The binder, an antibody Fv, covered a mostly helical face of a PBS lyase from Methanomicrobiales. On this surface, exposed tryptophans and a patch of leucine, phenylalanine, methionine and alanine lay among several arginines.

Target sequence: MPTKIQRGDEMPKASPEKERIEYLISLLRVSDIDTRWRAARTLAGLGDIALSPLLSRVYDDDDNVRLLSIWALGRMGDLRAADAVSRCRDDDNHFVKMASEGAVSRLSR

Starting design: VH: EVKLEESGGGLVQPGGSMKLSCVASGFIYVLAEINWVRQSPEKGLEWVAEIFSFGGKSVTYYAESVKGRFTISSDKSKRSVYLQMNNLRAEDTGIYFCSLETFSIQYWGQGTLVTVSS VL: QAVVTQESALTTSPGETVTLTCRSSTGAITKYNYLNWVQEKPDHLFTGLIGGMNFRIPGVPARFSGSLIGDKAALTITGAQTDDEAIYFCALELGLTWVFGGGTKLTVL

All structures and effects described here came from comparing computed models, and none was measured. The prefixes H: and L: mark the binder's heavy and light chains, and unprefixed residues belong to the target. Numbering runs sequentially along each chain and follows no antibody scheme.

## Design 1

The changes were H:Lys57Glu in CDR-H2, where the lysine rested against Ile33, and H:Ile105Val in CDR-H3, where the isoleucine had no lasting contact with the target. The pair outperformed the starting sequence in silico and became the working design.

H:Glu57 kept the Ile33 contact and formed a salt bridge with Arg36, while H:Phe54 lost touch with Asn64. H:Val105 stayed off the target. Placing a negative charge beside the arginine was the likeliest benefit, though neither change was tested alone.

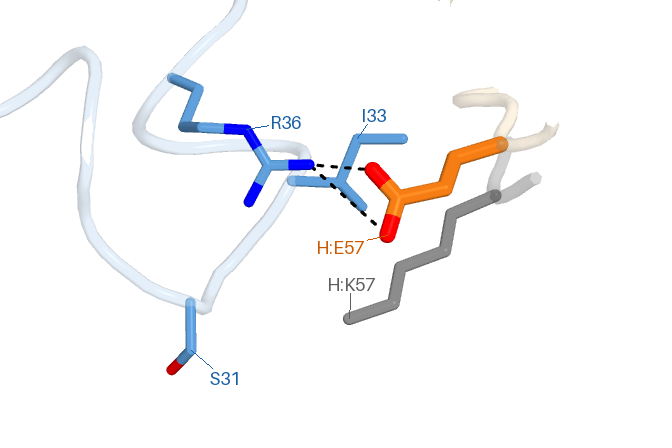
H:Lys57Glu near Ser31, Ile33 and Arg36, with the old side chain in gray, the new one in orange and target residues in blue. In every panel, a dashed line is a polar contact in that particular model; the discussion ignores those that don't recur across predictions.

## Design 2

H:Phe54Tyr added a hydroxyl to a CDR-H2 ring that touched Ile33, Trp37, Leu67 and Leu68, and H:Glu57Lys reverted the partner of Arg36. Together they were predicted to destabilize the complex greatly and were dropped.

H:Tyr54 left Trp37 and hydrogen-bonded to Arg36, while H:Lys57 held only Ile33. That hydrogen bond probably could not make up for the lost salt bridge.

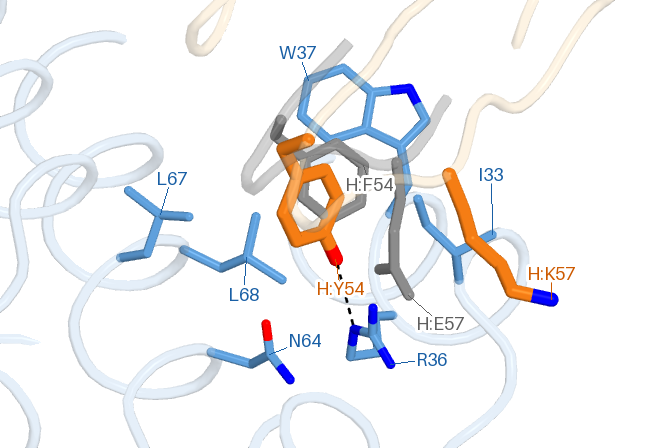
H:Phe54Tyr and H:Glu57Lys with Ile33, Arg36, Trp37, Leu67 and Leu68.

## Design 3

L:Tyr34Glu replaced a CDR-L1 ring lying against Arg75, and L:Phe55Val replaced a CDR-L2 ring lying against Arg106. In silico, this design underperformed the working design by a wide margin.

L:Glu34 made a salt bridge with Arg75, and L:Val55 touched Arg106 and Arg109. Elsewhere, H:Glu33 came away from Trp37 and H:Phe103 from Ala99. Aromatic rings offer arginine a broad face to lie on, which the replacements may have failed to supply.

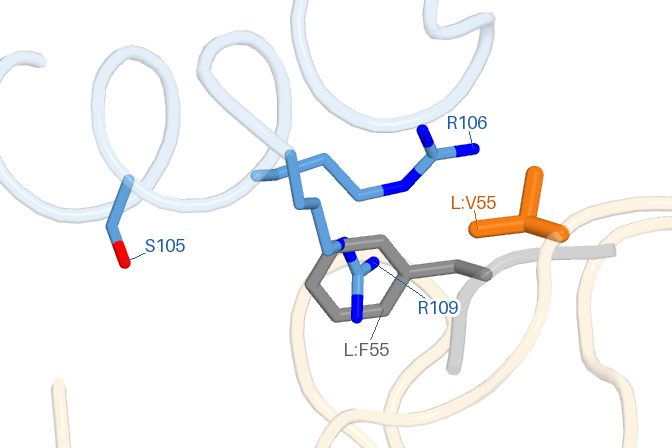
L:Phe55Val beside Ser105, Arg106 and Arg109.

## Design 4

H:Tyr29Gln altered a CDR-H1 residue covering Glu101 and Gly102, and H:Glu57Ser removed the acid next to Ile33 and Arg36. The combination was expected to hurt and was not kept.

H:Gln29 traded the ring's packing for a hydrogen bond to the Met98 backbone, and H:Phe54 regained Asn64. H:Ser57 still touched Ile33 but could form no salt bridge. This again suggested that the charge mattered, although losing the tyrosine may have contributed.

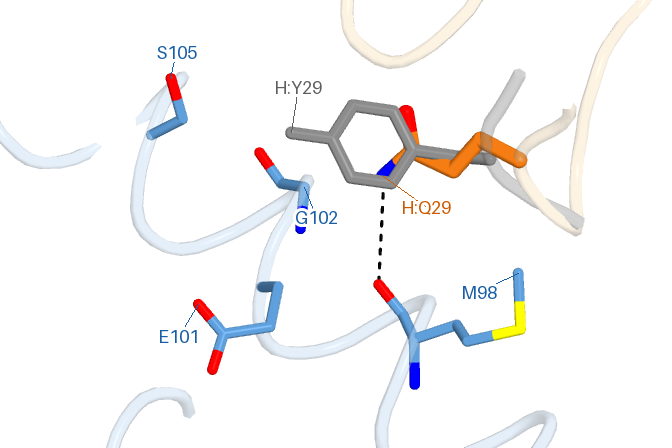
H:Tyr29Gln with Met98, Glu101, Gly102 and Ser105.

## Design 5

H:Phe27His changed a CDR-H1 contact with Met98, and H:Phe52Tyr changed a CDR-H2 contact with Trp37 and Trp71. A large destabilization was predicted, so both phenylalanines stayed.

H:His27 had no stable hold on the target, and H:Tyr52 retained Trp37 but not Trp71. Both changes added polarity beside nonpolar side chains, and either could have been responsible.

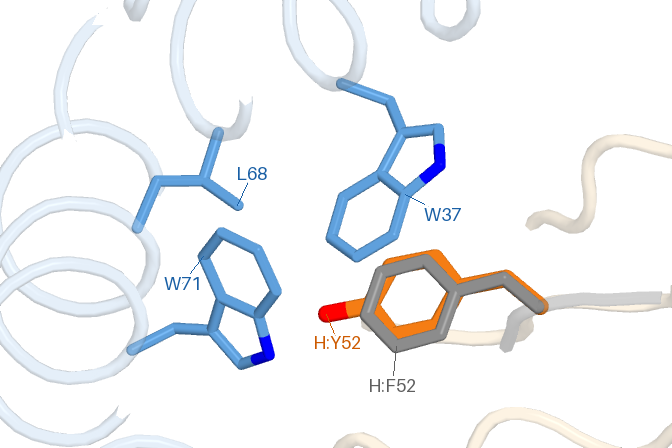
H:Phe52Tyr near Trp37, Leu68 and Trp71.

## Design 6

H:Gly56Ile enlarged a CDR-H2 residue that grazed Phe95, while L:Tyr34Glu again replaced the ring on Arg75. The result heavily underperformed the working design in silico.

H:Ile56 still only brushed Phe95, and L:Glu34 again paired with Arg75. The glutamate was shared with Design 3, suggesting that a salt bridge was a poor substitute for tyrosine here. However, replacing a flexible glycine could also have strained CDR-H2.

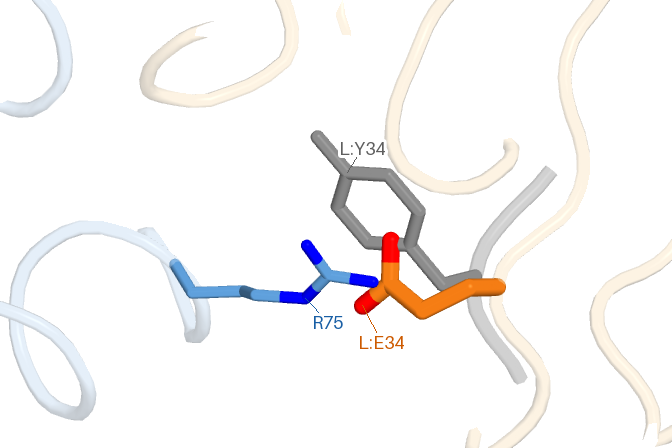
L:Tyr34Glu next to Arg75.

## Design 7

H:Phe54Tyr returned at the site bordered by Ile33, Trp37, Leu67 and Leu68. It came with L:Tyr32Asn, which removed a CDR-L1 ring from Leu46 and Gly47. These changes were predicted to stabilize the complex, and both entered the working design.

H:Tyr54 kept Ile33 and Leu67 and hydrogen-bonded to Asn64, while L:Asn32 only skimmed Gly45, Leu46 and Gly47. Unlike in Design 2, H:Glu57 was present. The hydroxyl may have been useful alongside that salt bridge, but its share could not be separated from the light-chain change.

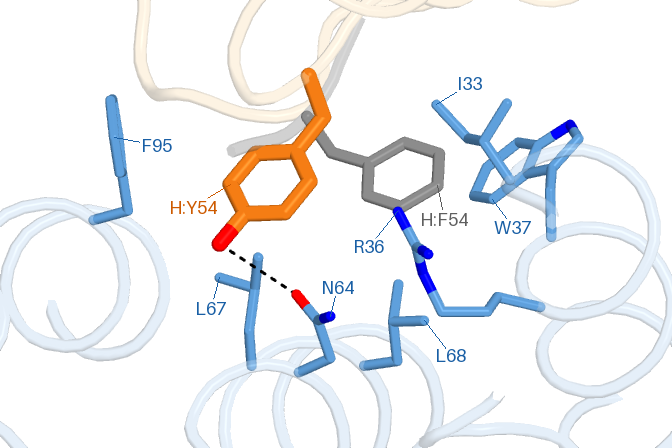
H:Phe54Tyr among Ile33, Arg36, Trp37, Asn64 and Leu67.

## Design 8

H:Glu33Gln neutralized a CDR-H1 residue that touched Trp37 and formed a salt bridge with Arg75. L:Phe55Tyr modified the ring on Arg106. Predicted stability was about unchanged, and neither was adopted.

H:Gln33 kept Trp37 without the salt bridge, while L:Tyr55 kept Arg106 and hydrogen-bonded to the Ser105 backbone. Either the effects offset each other or both were small.

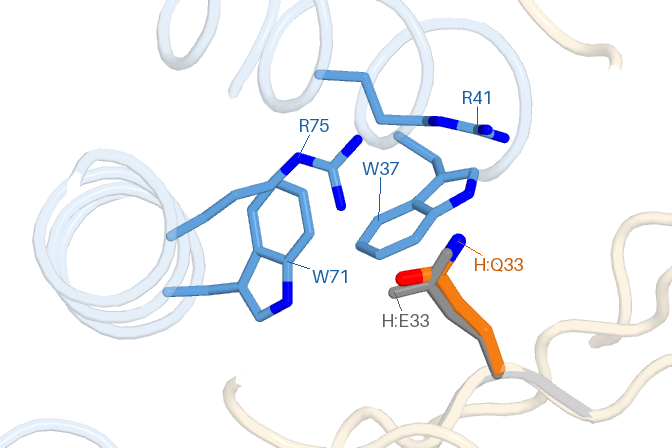
H:Glu33Gln with Trp37, Arg41, Trp71 and Arg75.

## Design 9

H:Val59Asn changed a CDR-H2 residue set against Ile33, Asp34 and Trp37. H:Phe103Asp replaced the CDR-H3 ring seated among Trp71, Ala99, Gly102 and Ala103. The pair was expected to hurt severely and was discarded.

H:Asn59 hydrogen-bonded to Asp34 but lost Trp37. H:Asp103 reached only Gly102, and H:Tyr29 lifted off Glu101 and Gly102. Lost hydrophobic packing was the probable cause, perhaps compounded by placing a charge in a nonpolar site.

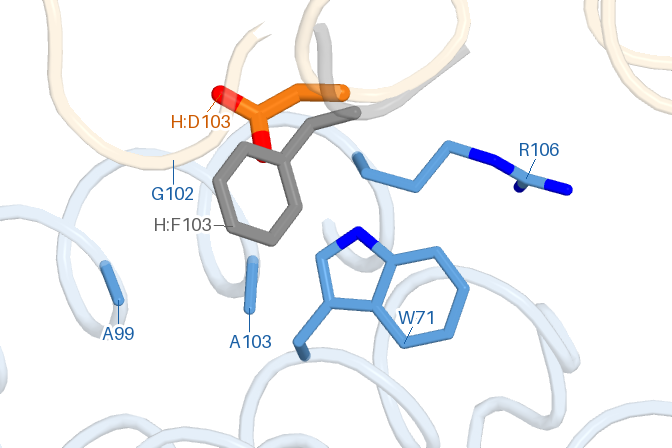
H:Phe103Asp among Trp71, Ala99, Gly102, Ala103 and Arg106.

## Design 10

H:Val30Phe enlarged a CDR-H1 residue on Phe95, Met98 and Ala99, and H:Gly55Ile added bulk at a CDR-H2 position with no regular target contact. The design performed about level with the working design in silico and was set aside.

H:Phe30 additionally reached Leu67, H:Ile55 met Phe95, H:Ile28 met Met98 and H:Leu31 met Ala99. H:Tyr29, however, lost Glu101 and Gly102, so the bulk may have redistributed packing without improving it.

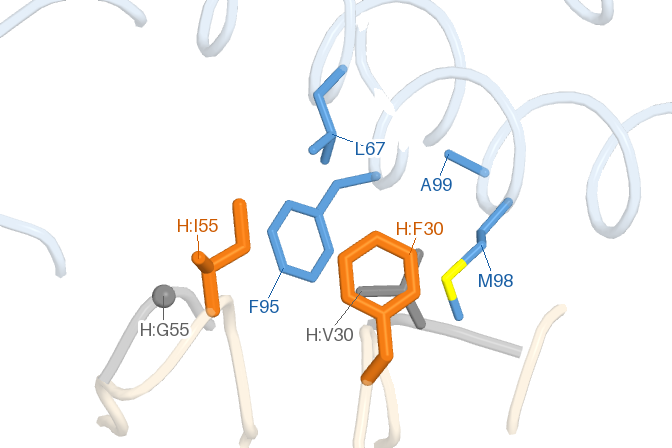
H:Val30Phe and H:Gly55Ile beside Leu67, Phe95, Met98 and Ala99.

## Design 11

H:Gly55Ile, at the same free position, was combined with L:Leu96Glu in CDR-L3, where leucine lay along Arg38 and Arg41. They were expected neither to help nor to hurt, and the working design stood.

H:Ile55 touched Phe95, and H:Tyr54 gained packing against Arg36 and Asn64. L:Glu96 formed a salt bridge with Arg38 but left Arg41, possibly an even exchange.

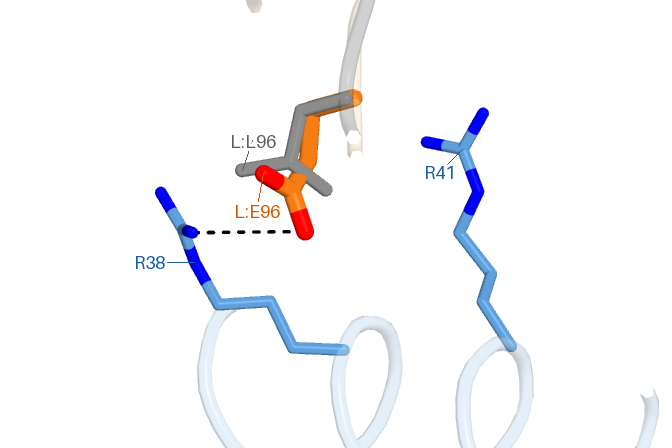
L:Leu96Glu near Arg38 and Arg41.

## Design 12

H:Val30Phe, on the patch of Phe95, Met98 and Ala99, was paired with L:Phe55Tyr, on Arg106. The modelled complex was about as stable as before, so neither was carried forward.

H:Phe30 again added Leu67, L:Tyr55 added Arg109 and H:Leu31 reached Ala99, while H:Tyr29 lost Glu101. The original residues apparently supplied enough packing already.

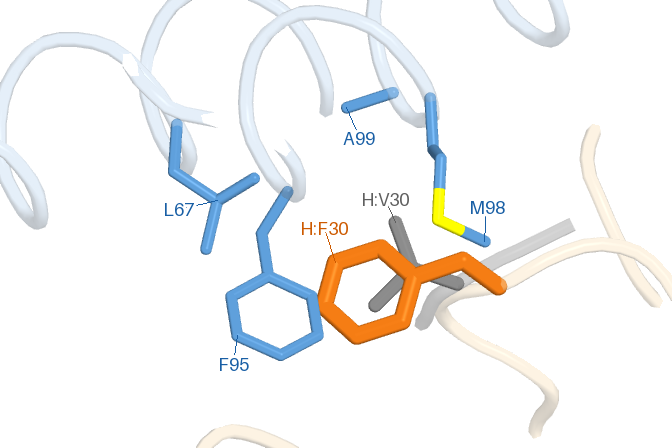
H:Val30Phe with Leu67, Phe95, Met98 and Ala99.

## Design 13

H:Glu33Gln again removed the charge beside Trp37 and Arg75, this time with H:Gly55Ile at the unengaged glycine. The outcome in silico was roughly a tie, leaving the working design in place.

H:Gln33 stayed on Trp37, and H:Ile55 lay against Leu67 and Phe95. Taken with Design 8, this suggested that the salt bridge from H:Glu33 was dispensable, perhaps because L:Glu93 also paired with Arg75.

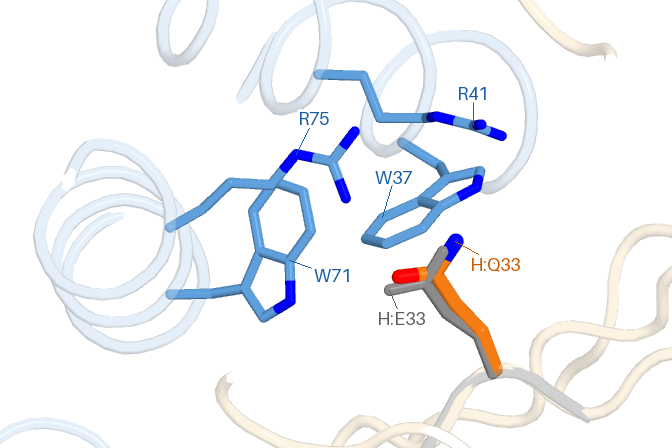
H:Glu33Gln amid Trp37, Arg41, Trp71 and Arg75.

## Design 14

H:Val30Ile extended the side chain on Phe95, Met98 and Ala99. H:Tyr54His replaced the ring that touched Ile33 and Leu67 and bonded to Asn64. No clear shift in stability was predicted, and the changes were not retained.

H:Ile30 kept the valine's partners. H:His54 lost Ile33 and Asn64 and settled against Leu67 and Phe95, while H:Phe52 picked up Ile33. This repacking may have compensated for the missing hydrogen bond.

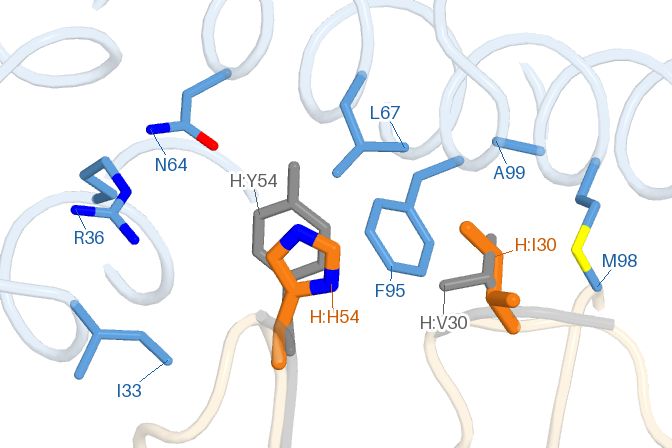
H:Tyr54His and H:Val30Ile with Ile33, Asn64, Leu67, Phe95, Met98 and Ala99.

## Design 15

H:Glu33Lys reversed the charge facing Arg75, and H:Ser104Asn replaced a CDR-H3 serine hydrogen-bonded to Arg106. The pair was predicted to be strongly destabilizing and was rejected.

H:Lys33 remained on Trp37 but brought a positive charge close to Arg41 and Arg75. H:Asn104 touched Arg106 without the hydrogen bond. Because neutral glutamine had been tolerated in place of H:Glu33, repulsion seemed a better explanation than the lost salt bridge, though the serine's bond may also have mattered.

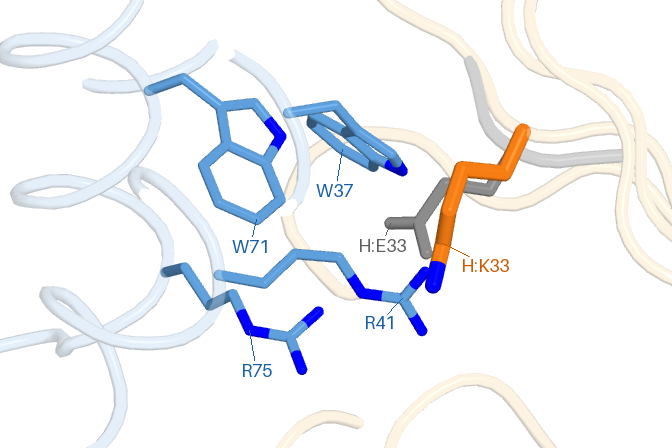
H:Glu33Lys near Trp37, Arg41, Trp71 and Arg75.

## Design 16

H:Phe52Leu removed the ring on Trp37, and H:Tyr54Met removed the one contacting Ile33, Leu67 and Asn64. This design underperformed in silico and was not kept.

H:Leu52 still touched Trp37, but H:Met54 held only Leu67, and H:Tyr29 lost Glu101. Flat rings probably fitted this area better than aliphatic side chains, although the two positions were not separated.

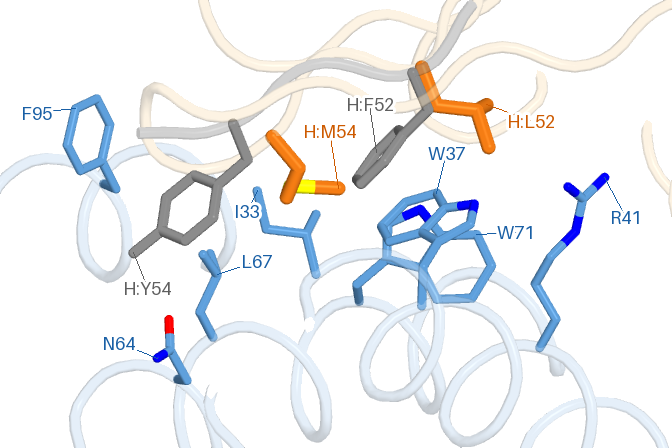
H:Tyr54Met and H:Phe52Leu with Ile33, Trp37, Asn64, Leu67 and Trp71.

## The resulting design

Design 7 was the best overall, carrying H:Phe54Tyr, H:Lys57Glu, H:Ile105Val and L:Tyr32Asn. It far outperformed the starting design in silico, and its interface was predicted with confidence.

Final design: VH: EVKLEESGGGLVQPGGSMKLSCVASGFIYVLAEINWVRQSPEKGLEWVAEIFSYGGESVTYYAESVKGRFTISSDKSKRSVYLQMNNLRAEDTGIYFCSLETFSVQYWGQGTLVTVSS VL: QAVVTQESALTTSPGETVTLTCRSSTGAITKNNYLNWVQEKPDHLFTGLIGGMNFRIPGVPARFSGSLIGDKAALTITGAQTDDEAIYFCALELGLTWVFGGGTKLTVL

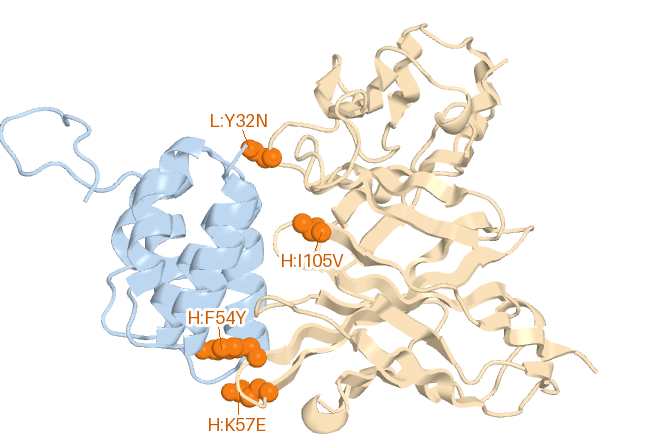
The whole final complex, with the target in pale blue, the binder in pale orange and side chains that differ from the start as orange spheres.

## What the predictions favored

The predictions favored a hydrophobic center supplied by the heavy chain. H:Phe52, H:Val59 and H:Tyr61 covered Trp37, H:Leu31 and H:Phe103 covered Trp71, and H:Tyr29 lay over Glu101 and Gly102. Valine sufficed at H:30, where larger nonpolar residues were tolerated without evident gain, as was isoleucine at H:55. H:54 was best served by a ring, with tyrosine able to bond to Asn64.

The arginines called for different partners. An acid was favored at H:57, facing Arg36, while H:33 accepted glutamate or glutamine. The final model also had untested salt bridges from H:Glu50 to Arg41, L:Glu93 to Arg41 and Arg75, and L:Lys31 to Asp48. The better designs kept aromatic rings at L:34 and L:55, against Arg75 and Arg106, and a hydrogen-bonding serine at H:104.

Since changes came in pairs, individual assignments remained inferences. With that limit, the predictions argued against lysine at H:33 or H:57, acids replacing the rings at L:34 or H:103, and added polarity at H:27, H:52 or H:59. A new salt bridge looked most useful where it preserved the existing packing.